Side-chain replacements in a nanobody against the PhiH1 repressor-like protein

The target is the PhiH1 repressor-like protein from Halobacteria: MRLSGDFMVICDERILEYLSENETGTPKQMEDSGLVRFSRSYITQRAKVLLNHGMLRHLGNGVYTLSEEGQQYLDGELDAATLEPKEE

The starting nanobody, numbered sequentially along its chain, is: QVQLVESGGGMVQPGGSLRLSCAASGFTFSDYDFSWVRRAPGKGPEWVSYINDDGSLKLYADSVKGRFTISRDNAKNTLYLQMNSLKPEDTALYYCARVSQSLPEYDYWGQGTQVTVSS

The predicted pose of the binder on its target:
């Protein structure tokens, strides 16, 4: 059972699931896949939120992968309510 | 000054192999993650591969999985990309890029080394 944080919205779940299945991705790739049914700009915004809460790792050039915490969240091994944003 | 210098590019026939190198200086190489990024004629930058600071995590774009291998030698401050089974669509200018520790971007990259795959 996933334990979401108050900062999370449904798009975040789709992003995390996409990266678990595909290992890496950009917001463009997620949008084009049809698996993350939101606009590219919204996916970009949510990916940054997830990164700031430590659930993603960035590889540069807009490419993301799951962090250890992101994978643990999907596996039901992490309470995302315990995550705090890194800055501001 | 941070410097990244790519080398090892050239012309090769389809099915051939090349090994790219990226020599780093001016910073503590072992503290940083790196990517290889390529830019084909008329196209924007395409992420190719990534390696974290100690080399324990290596990731590849789907288009190169099973053909390319990223590695690093932290004692020699050098990043590598072994490219096997090269295809014409791999033709591009290849850059090594240092992953920013604070932003989802690269903060430094080299001049690039040209790889041309043609029969």
């Amino acid at each position: 059972m996933r334990l979401s944080g108050d900062f999370m919205v449904i798009c975040d779940e789709r992003i995390l699931e996409y990266l678990s299945e595909n290992e890496t991705g950009t917001p463009k790739q997620m949008e084009d896949s049809g698996l993350v049914r939101f606009s590219r700009s919204y996916i970009t915004q949510r990916a940054k939120v997830l990164l700031n809460h430590g659930m993603l790792r960035h590889l540069g050039n807009g490419v993301y992968t799951l962090s250890e915490e992101g994978q643990q969240y999907l596996d039901g091994e992490l309470d995302a309510a315990t995550l705090e944003p890194k800055e501001e | 000054q941070v410097q990244l210098v790519e080398s090892g590019g050239g012309m090769v026939q389809p099915g051939g192999s090349l090994r790219l190198s990226c020599a780093a200086s001016g910073f503590t190489f072992s503290d940083y993650d790196f990517s290889w990024v390529r830019r084909a004629p008329g196209k924007g930058p395409e992420w190719v591969s990534y390696i974290n600071d100690d080399g324990s995590l290596k990731l590849y774009a789907d288009s190169v999985k099973g053909r390319f291998t990223i590695s690093r030698d932290n004692a020699k401050n050098t990043l590598y990309l072994q490219m096997n089974s090269l295809k014409p669509e791999d033709t591009a200018l290849y850059y090594c890029a240092r992953v920013s520790q604070s932003l989802p971007e690269y903060d430094y990259w080299g001049q690039g080394t040209q790889v041309t795959v043609s029969s």

All structures and binding effects here are computed predictions, and none has been measured.

Judge the candidate with Lys58Arg and Glu105Asp: does predicted binding drop? No, it climbs, and both replacements are kept. Binder position 58, in CDR2, makes no lasting contact either way, while position 105, in CDR3, only grazes target His58, Gly60 and Asn61 before and after. These contacts do not explain the gain.

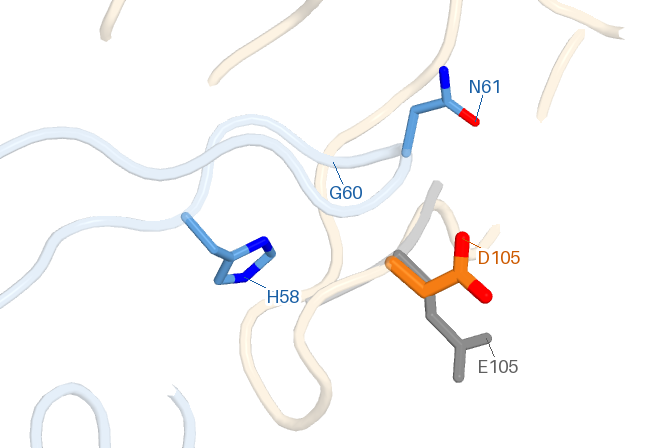
Glu105Asp beside target His58, Gly60 and Asn61, with the old side chain gray, the new one orange and target residues blue. Only one of the repeated predictions is pictured each time, with dashes for its possible hydrogen bonds; the text goes by what most predictions agree on, which may be fewer bonds.

Do Asp33Gln, Leu103Ser and Pro104Leu reduce affinity relative to the best design so far? Yes, predicted affinity falls sharply. Beforehand, Asp33 in CDR1 forms a salt bridge with target Arg57, binder Leu103 hydrogen-bonds through its backbone to target His58, and binder Pro104 rests against target Leu51, His58 and Tyr64. The candidate cannot be placed reliably, so the lost charge is only a possible cause.

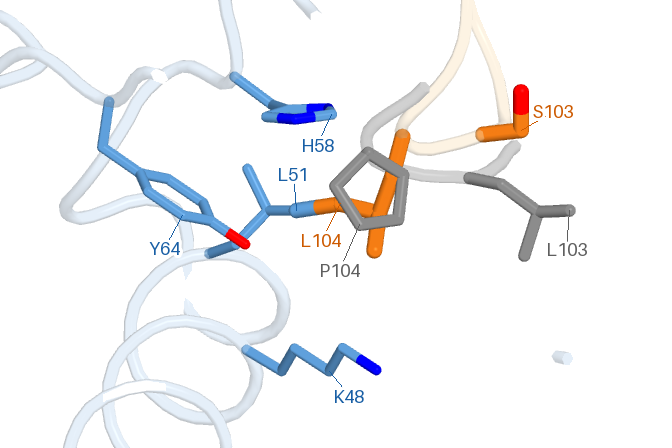
Pro104Leu and Leu103Ser with target Lys48, Leu51, His58 and Tyr64.

Is Ser102Leu expected to increase affinity? No, little change is expected, and serine stays. Neither side chain at this CDR3 position holds onto the target, which probably explains the indifference.

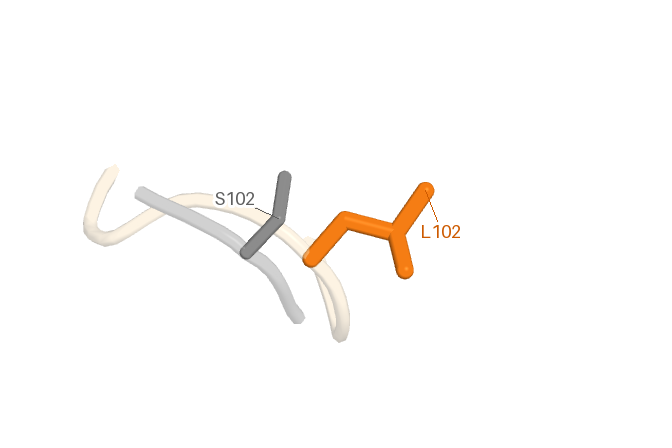
Ser102Leu, with no target residue near enough to draw.

Are Leu103His and Pro104Ser tolerated without loss of affinity? No, a loss is predicted. Binder position 103 gives up its backbone bond to target His58, and the small, polar serine lacks proline's packing. Binder Asp33, Tyr50 and Leu57 also let go of target Arg57, suggesting that this stretch of CDR3 helps seat the other loops.

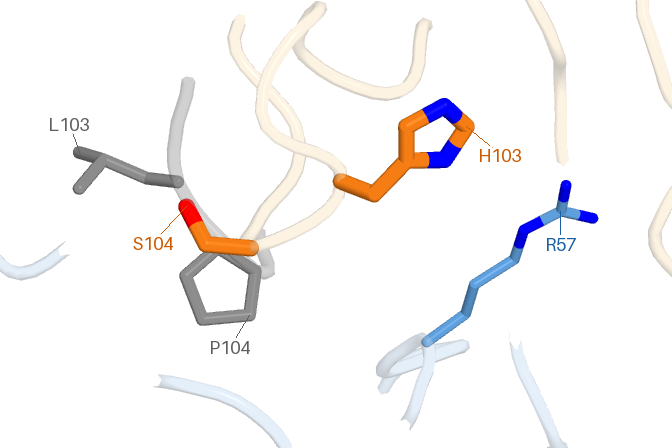
Pro104Ser and Leu103His with target Arg57, the old binder laid onto the new pose.

Consider Ser35Trp with Val99His: does modelled binding drop? Yes, steeply, and no dependable pose emerges. Ser35 in CDR1 originally hydrogen-bonds to the backbone of target Leu59, and Val99 in CDR3 lies against target His58. Bulky rings may not fit so close to this target strand.

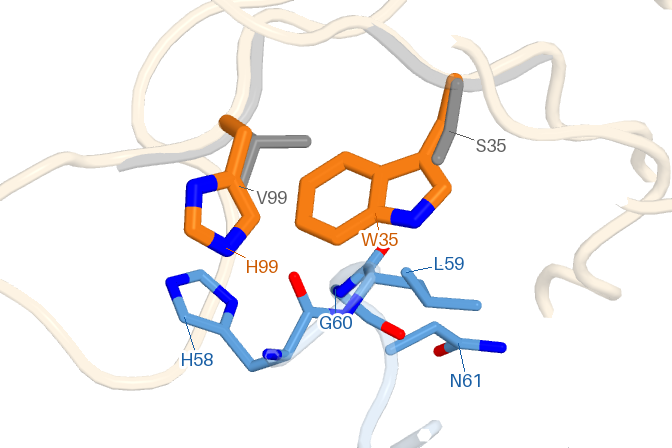
Ser35Trp and Val99His laid onto the earlier pose, with target His58, Leu59, Gly60 and Asn61.

Does Asp33Glu reduce the binder's affinity? Yes, computed affinity decreases. Both acids form the salt bridge with target Arg57, so the contacts leave the loss unexplained. Glutamate's extra length may be awkward in these surroundings.

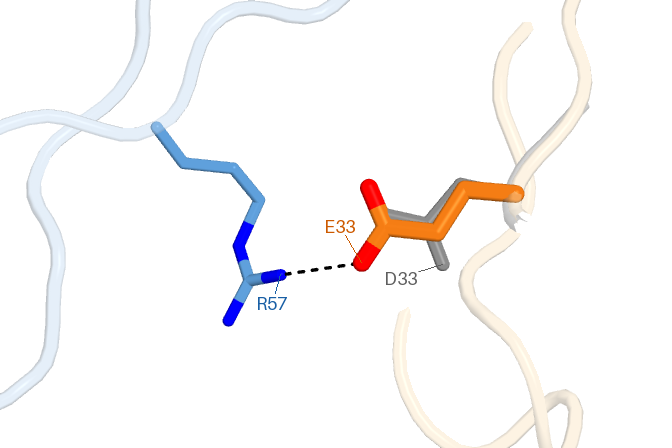
Asp33Glu with target Arg57.

Are Tyr50Phe and Ser100His expected to increase affinity? No, a decrease is expected. In CDR2, phenylalanine still lies against target Arg57 and Leu59 but, lacking a hydroxyl, loses the hydrogen bond to that arginine. In CDR3, histidine loses serine's backbone bond to target His58. Either loss could be responsible.

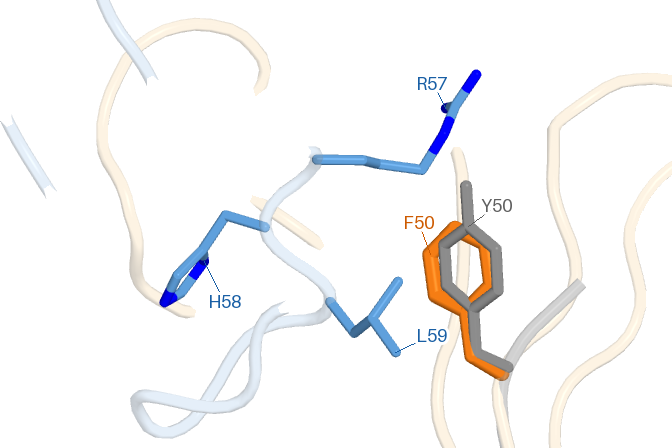
Tyr50Phe with target Arg57, His58 and Leu59.

Can the binder take Ser35Thr, Tyr50Trp and Asn52Tyr without losing affinity? No, the predicted loss is large. All three enlarge side chains facing target Arg57 or Leu59, including CDR2's Asn52, which only brushes the arginine. Crowding is plausible, but the modelled complex is too uncertain to show it.

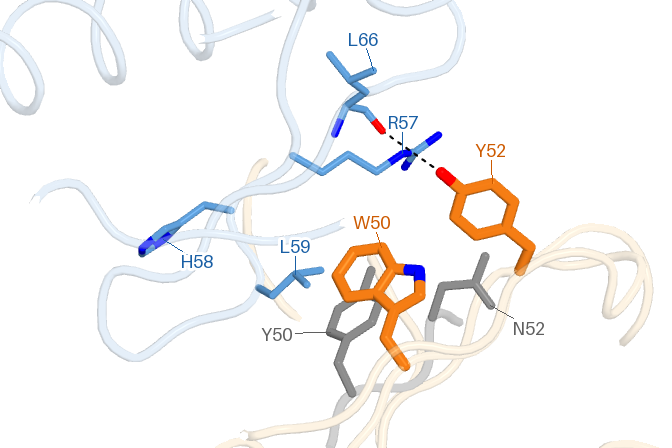
Tyr50Trp and Asn52Tyr with target Arg57, His58, Leu59 and Leu66.

Judge Asp33Glu, Ser100Asn and Ser102Leu together: does predicted binding drop? No, it climbs greatly, making this the best design so far. Binder position 33 keeps its salt bridge to target Arg57, position 100 keeps its backbone bond to target His58, and position 102 still has no stable partner.

The changes lie elsewhere. Binder Gln101 now leans on target Arg57 and hydrogen-bonds to the backbone of target His58, and framework Pro45 meets target Asn61. Binder Tyr50 and Leu57 leave target Arg57, and binder Pro104 leaves target Leu51. Since Asp33Glu alone is unfavorable and Ser102Leu alone neutral, Asn100 or the combination may reposition CDR3.

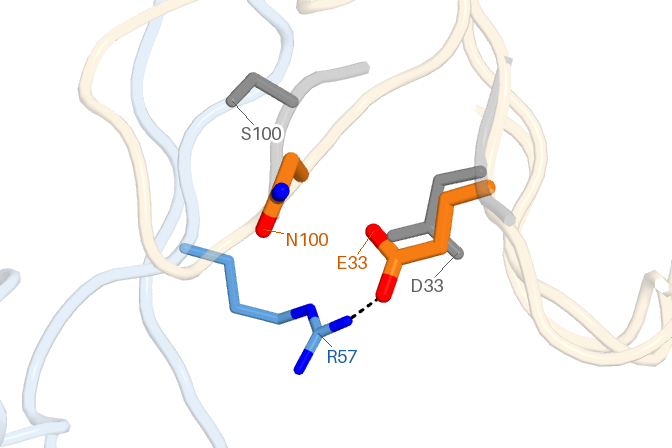
Asp33Glu and Ser100Asn with target Arg57.

Do Val99Ile, Asn100His and Asp105Glu reduce affinity? Yes, the computed decrease is large. Isoleucine packs more fully against target His58 and Leu59, but histidine loses the backbone bond to target His58. Glutamate loses a hydrogen bond that binder Asp105 now makes to the backbone of target Asn61, and binder Gln101 and Pro45 lose their holds too. Added packing apparently cannot repay these losses.

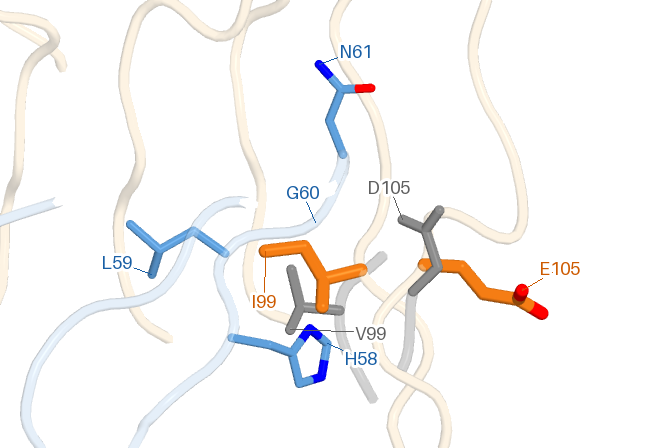
Val99Ile and Asp105Glu with target His58, Leu59, Gly60 and Asn61.

Should Leu59Pro with Leu103Asn raise affinity? No, a large decrease is expected. The binder's Leu59, in CDR2, covers target Glu23, Thr24, Leu59 and Thr65, whereas proline reaches only the first two and may distort the backbone. Binder Asn103 retains the backbone bond to target His58, but binder Asp105 loses its bond to target Asn61.

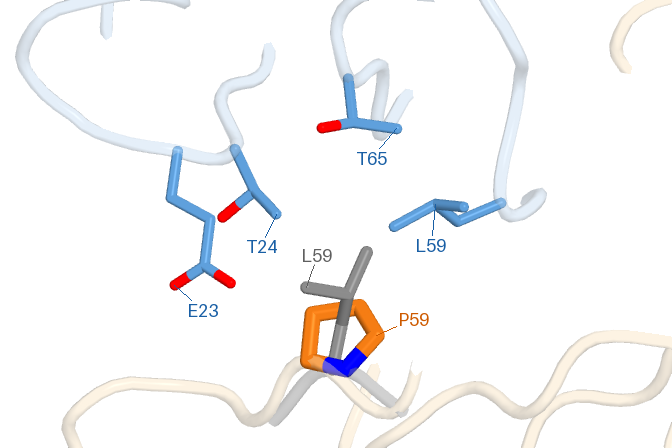
Binder Leu59Pro with target Glu23, Thr24, Leu59 and Thr65.

Are Tyr50Trp, Gln101Ser and Leu102Tyr tolerated? No, much of the predicted affinity is lost. Tryptophan adds contact with target Arg57, and the new tyrosine finds no steady partner. Serine, probably too short, loses glutamine's contacts with target Arg57 and His58, and the bond from binder Asp105 to target Asn61 also disappears.

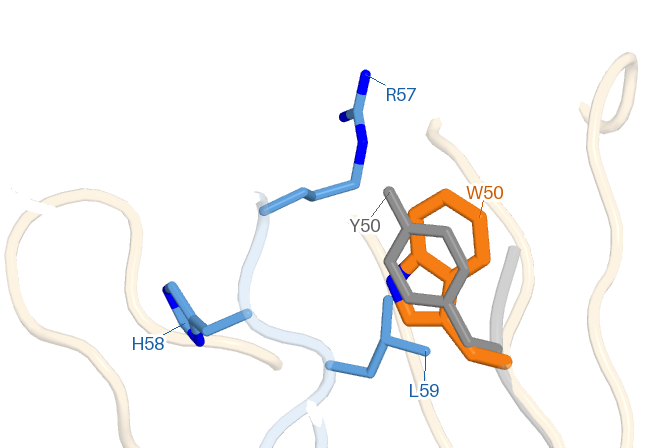
Tyr50Trp with target Arg57, His58 and Leu59.

Take Leu59Tyr with Asp105Ile: does modelled binding drop? Yes, heavily. Tyrosine covers the same target patch as leucine, but isoleucine's nonpolar side chain cannot hydrogen-bond to target Asn61. Binder Pro45 and Gln101 also lose their grip. Position 105 is the likelier cause, though the pair does not isolate it.

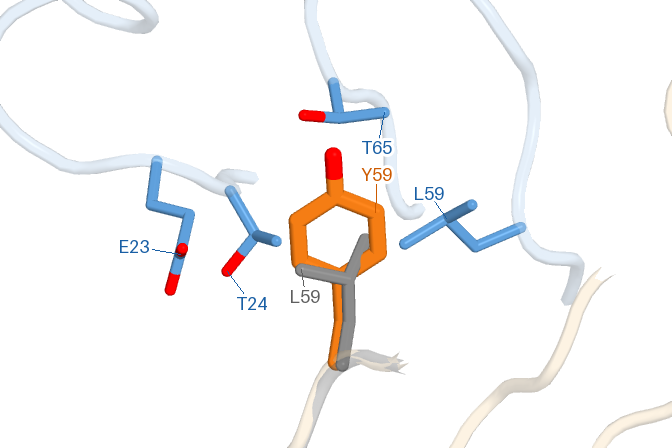
Binder Leu59Tyr with target Glu23, Thr24, Leu59 and Thr65.

Do Val99Met, Pro104Ala and Asp105Gly reduce affinity? Yes, predicted affinity falls a long way. Methionine settles against target Leu59, alanine skims target His58 as proline does, and glycine loses the bond to target Asn61. Binder Asn100 and Leu103 lose their backbone bonds to target His58, perhaps because removing proline and adding glycine loosens CDR3.

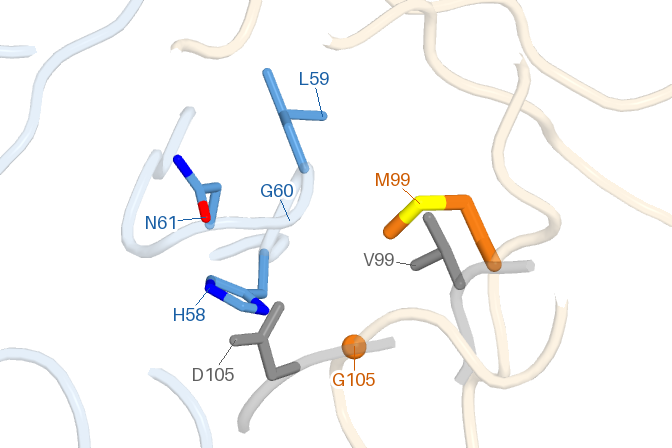
Val99Met and Asp105Gly with target His58, Leu59, Gly60 and Asn61.

Is Asp105Tyr expected to increase affinity? No, a steep decrease is expected. Tyrosine merely brushes target His58 and gives up the hydrogen bond to the backbone of target Asn61. This single replacement suggests that aspartate's short carboxylate is well placed to accept that bond.

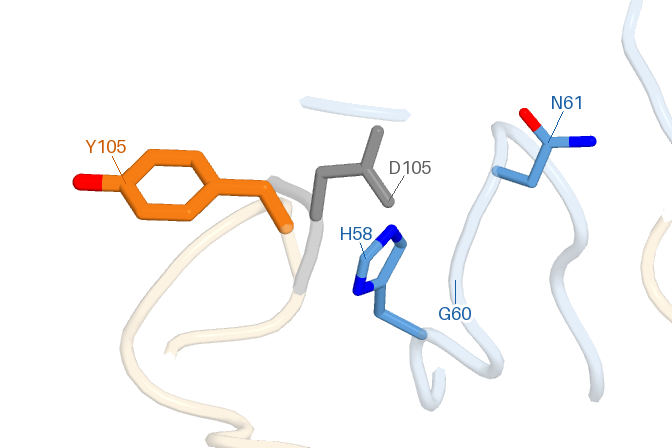
Asp105Tyr with target His58, Gly60 and Asn61.

Are Gln101Arg and Leu102Ile tolerated without loss of affinity? No, the computed loss is large. Arginine trades glutamine's packing and hydrogen bond for a glancing contact with target His58, possibly because target Arg57 repels it. Isoleucine only grazes target Leu51 and His58, while binder Pro45 and Asp105 lose their bonds to target Asn61.

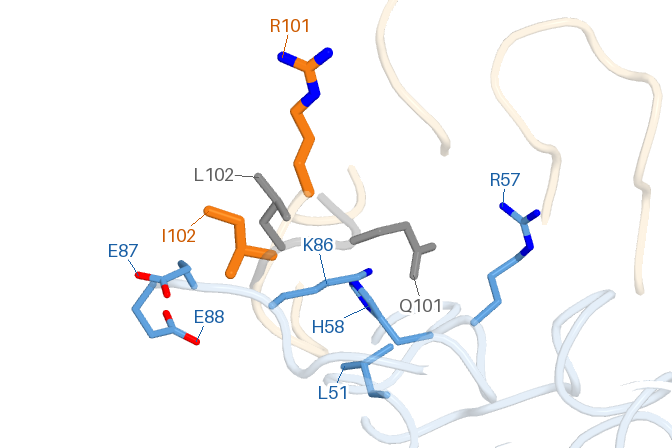
Gln101Arg and Leu102Ile with target Leu51, Arg57, His58 and Lys86 to Glu88.

Judge the Gln101Tyr candidate: does predicted binding drop? Yes, sharply. Tyrosine abandons target Arg57 and His58 for a faint touch on target Lys86, and binder Asp105 again loses its hydrogen bond. Charge alone therefore cannot explain position 101. Glutamine seems to offer a reach and an amide that serine, arginine and tyrosine cannot match.

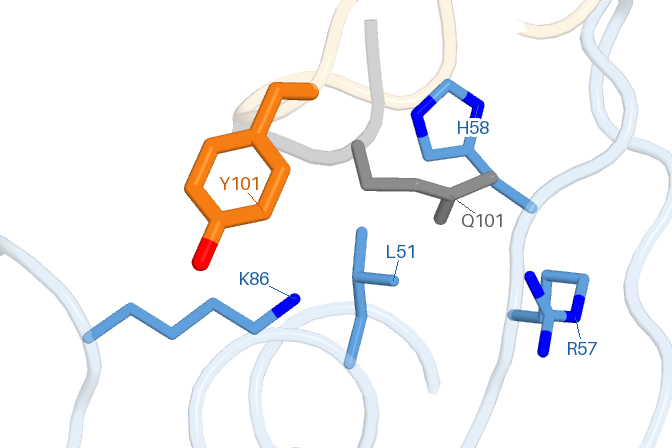
Gln101Tyr with target Leu51, Arg57, His58 and Lys86.

Does Pro104Tyr reduce affinity? No, predicted affinity increases, and the replacement is kept. In the best design so far, proline only skims target His58. Tyrosine extends to a target helix, lying against its Lys48, Leu51 and Asn52 and hydrogen-bonding to that asparagine. A broad ring with a polar tip appears to suit this partly nonpolar, partly polar surface.

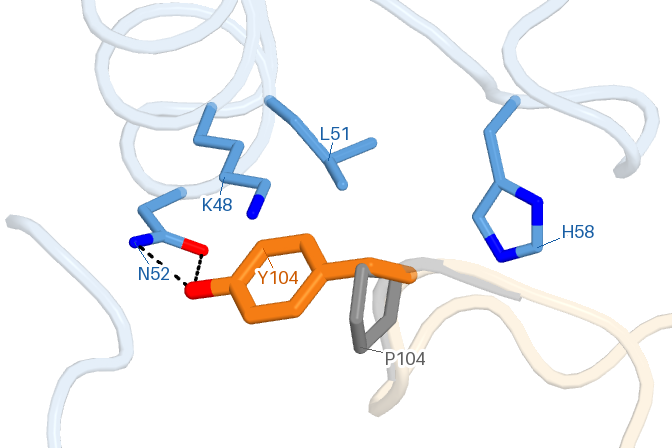
Pro104Tyr with target Lys48, Leu51, Asn52 and His58.

Are Tyr104Ala and Asp105Glu expected to increase affinity? No, a large decrease is expected. Alanine gives up the helix and rests on target His58, while glutamate exchanges the bond to target Asn61 for a backbone bond to that histidine. Binder Leu103 loses its own bond there, and binder Pro45 and Tyr106 lift off target Asn61. Both replacements may contribute.

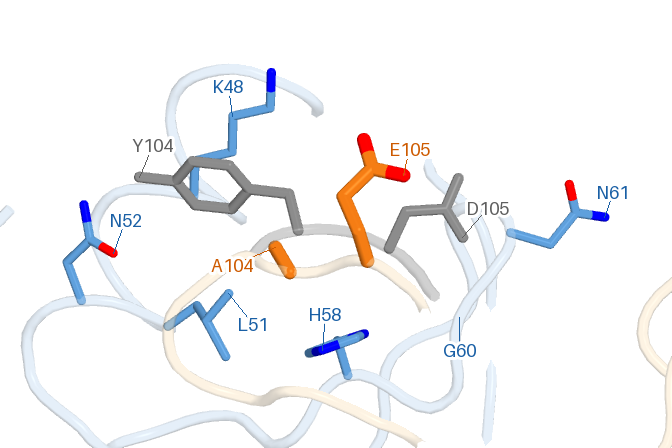
Tyr104Ala and Asp105Glu with target Lys48, Leu51, Asn52, His58, Gly60 and Asn61.

The best design overall carries Asp33Glu, Lys58Arg, Ser100Asn, Ser102Leu, Pro104Tyr and Glu105Asp. Its interface is modelled with confidence, and it is predicted to bind far better than the starting nanobody: QVQLVESGGGMVQPGGSLRLSCAASGFTFSDYEFSWVRRAPGKGPEWVSYINDDGSLRLYADSVKGRFTISRDNAKNTLYLQMNSLKPEDTALYYCARVNQLLYDYDYWGQGTQVTVSS

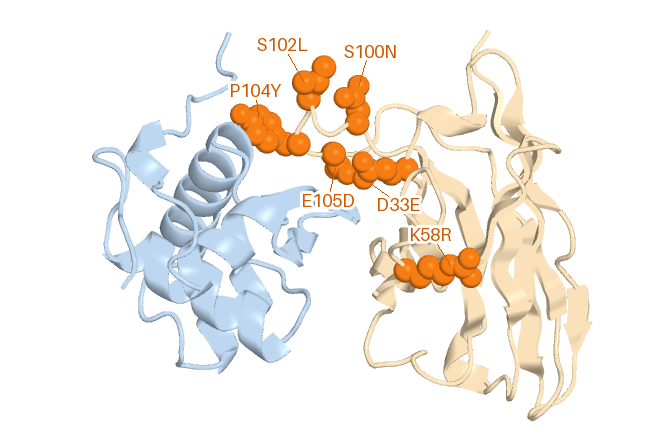
The final complex, with the target pale blue, the binder pale orange and side chains that differ from the start as orange spheres.

The predictions favor a binder that follows the target from Arg57 to Asn61 with hydrogen bonds, many involving backbone atoms. Single replacements most clearly support the binder's glutamine at 101, aspartate at 105 and tyrosine at 104, which adds the neighboring helix. Alongside these, an acid at binder position 33 pairs with target Arg57, though glutamate is favored only in company with Asn100 and Leu102. The backbones of binder Asn100 and Leu103 hold target His58, and binder Ser35 and Tyr106 bond to the backbone of target Leu59.

Around this core, the binder's Trp47, Tyr50 and Leu59 supply nonpolar packing on target Leu59, its Pro45 meets target Asn61, and its Lys65 pairs with target Glu23. The predictions disfavor replacing binder Gln101 or Asp105, even with glutamate at 105. On the weaker evidence of combined replacements, they also disfavor extra bulk at binder positions 35, 50 and 99, histidine at 100, proline at 59, polar side chains at 103 and alanine or serine at 104.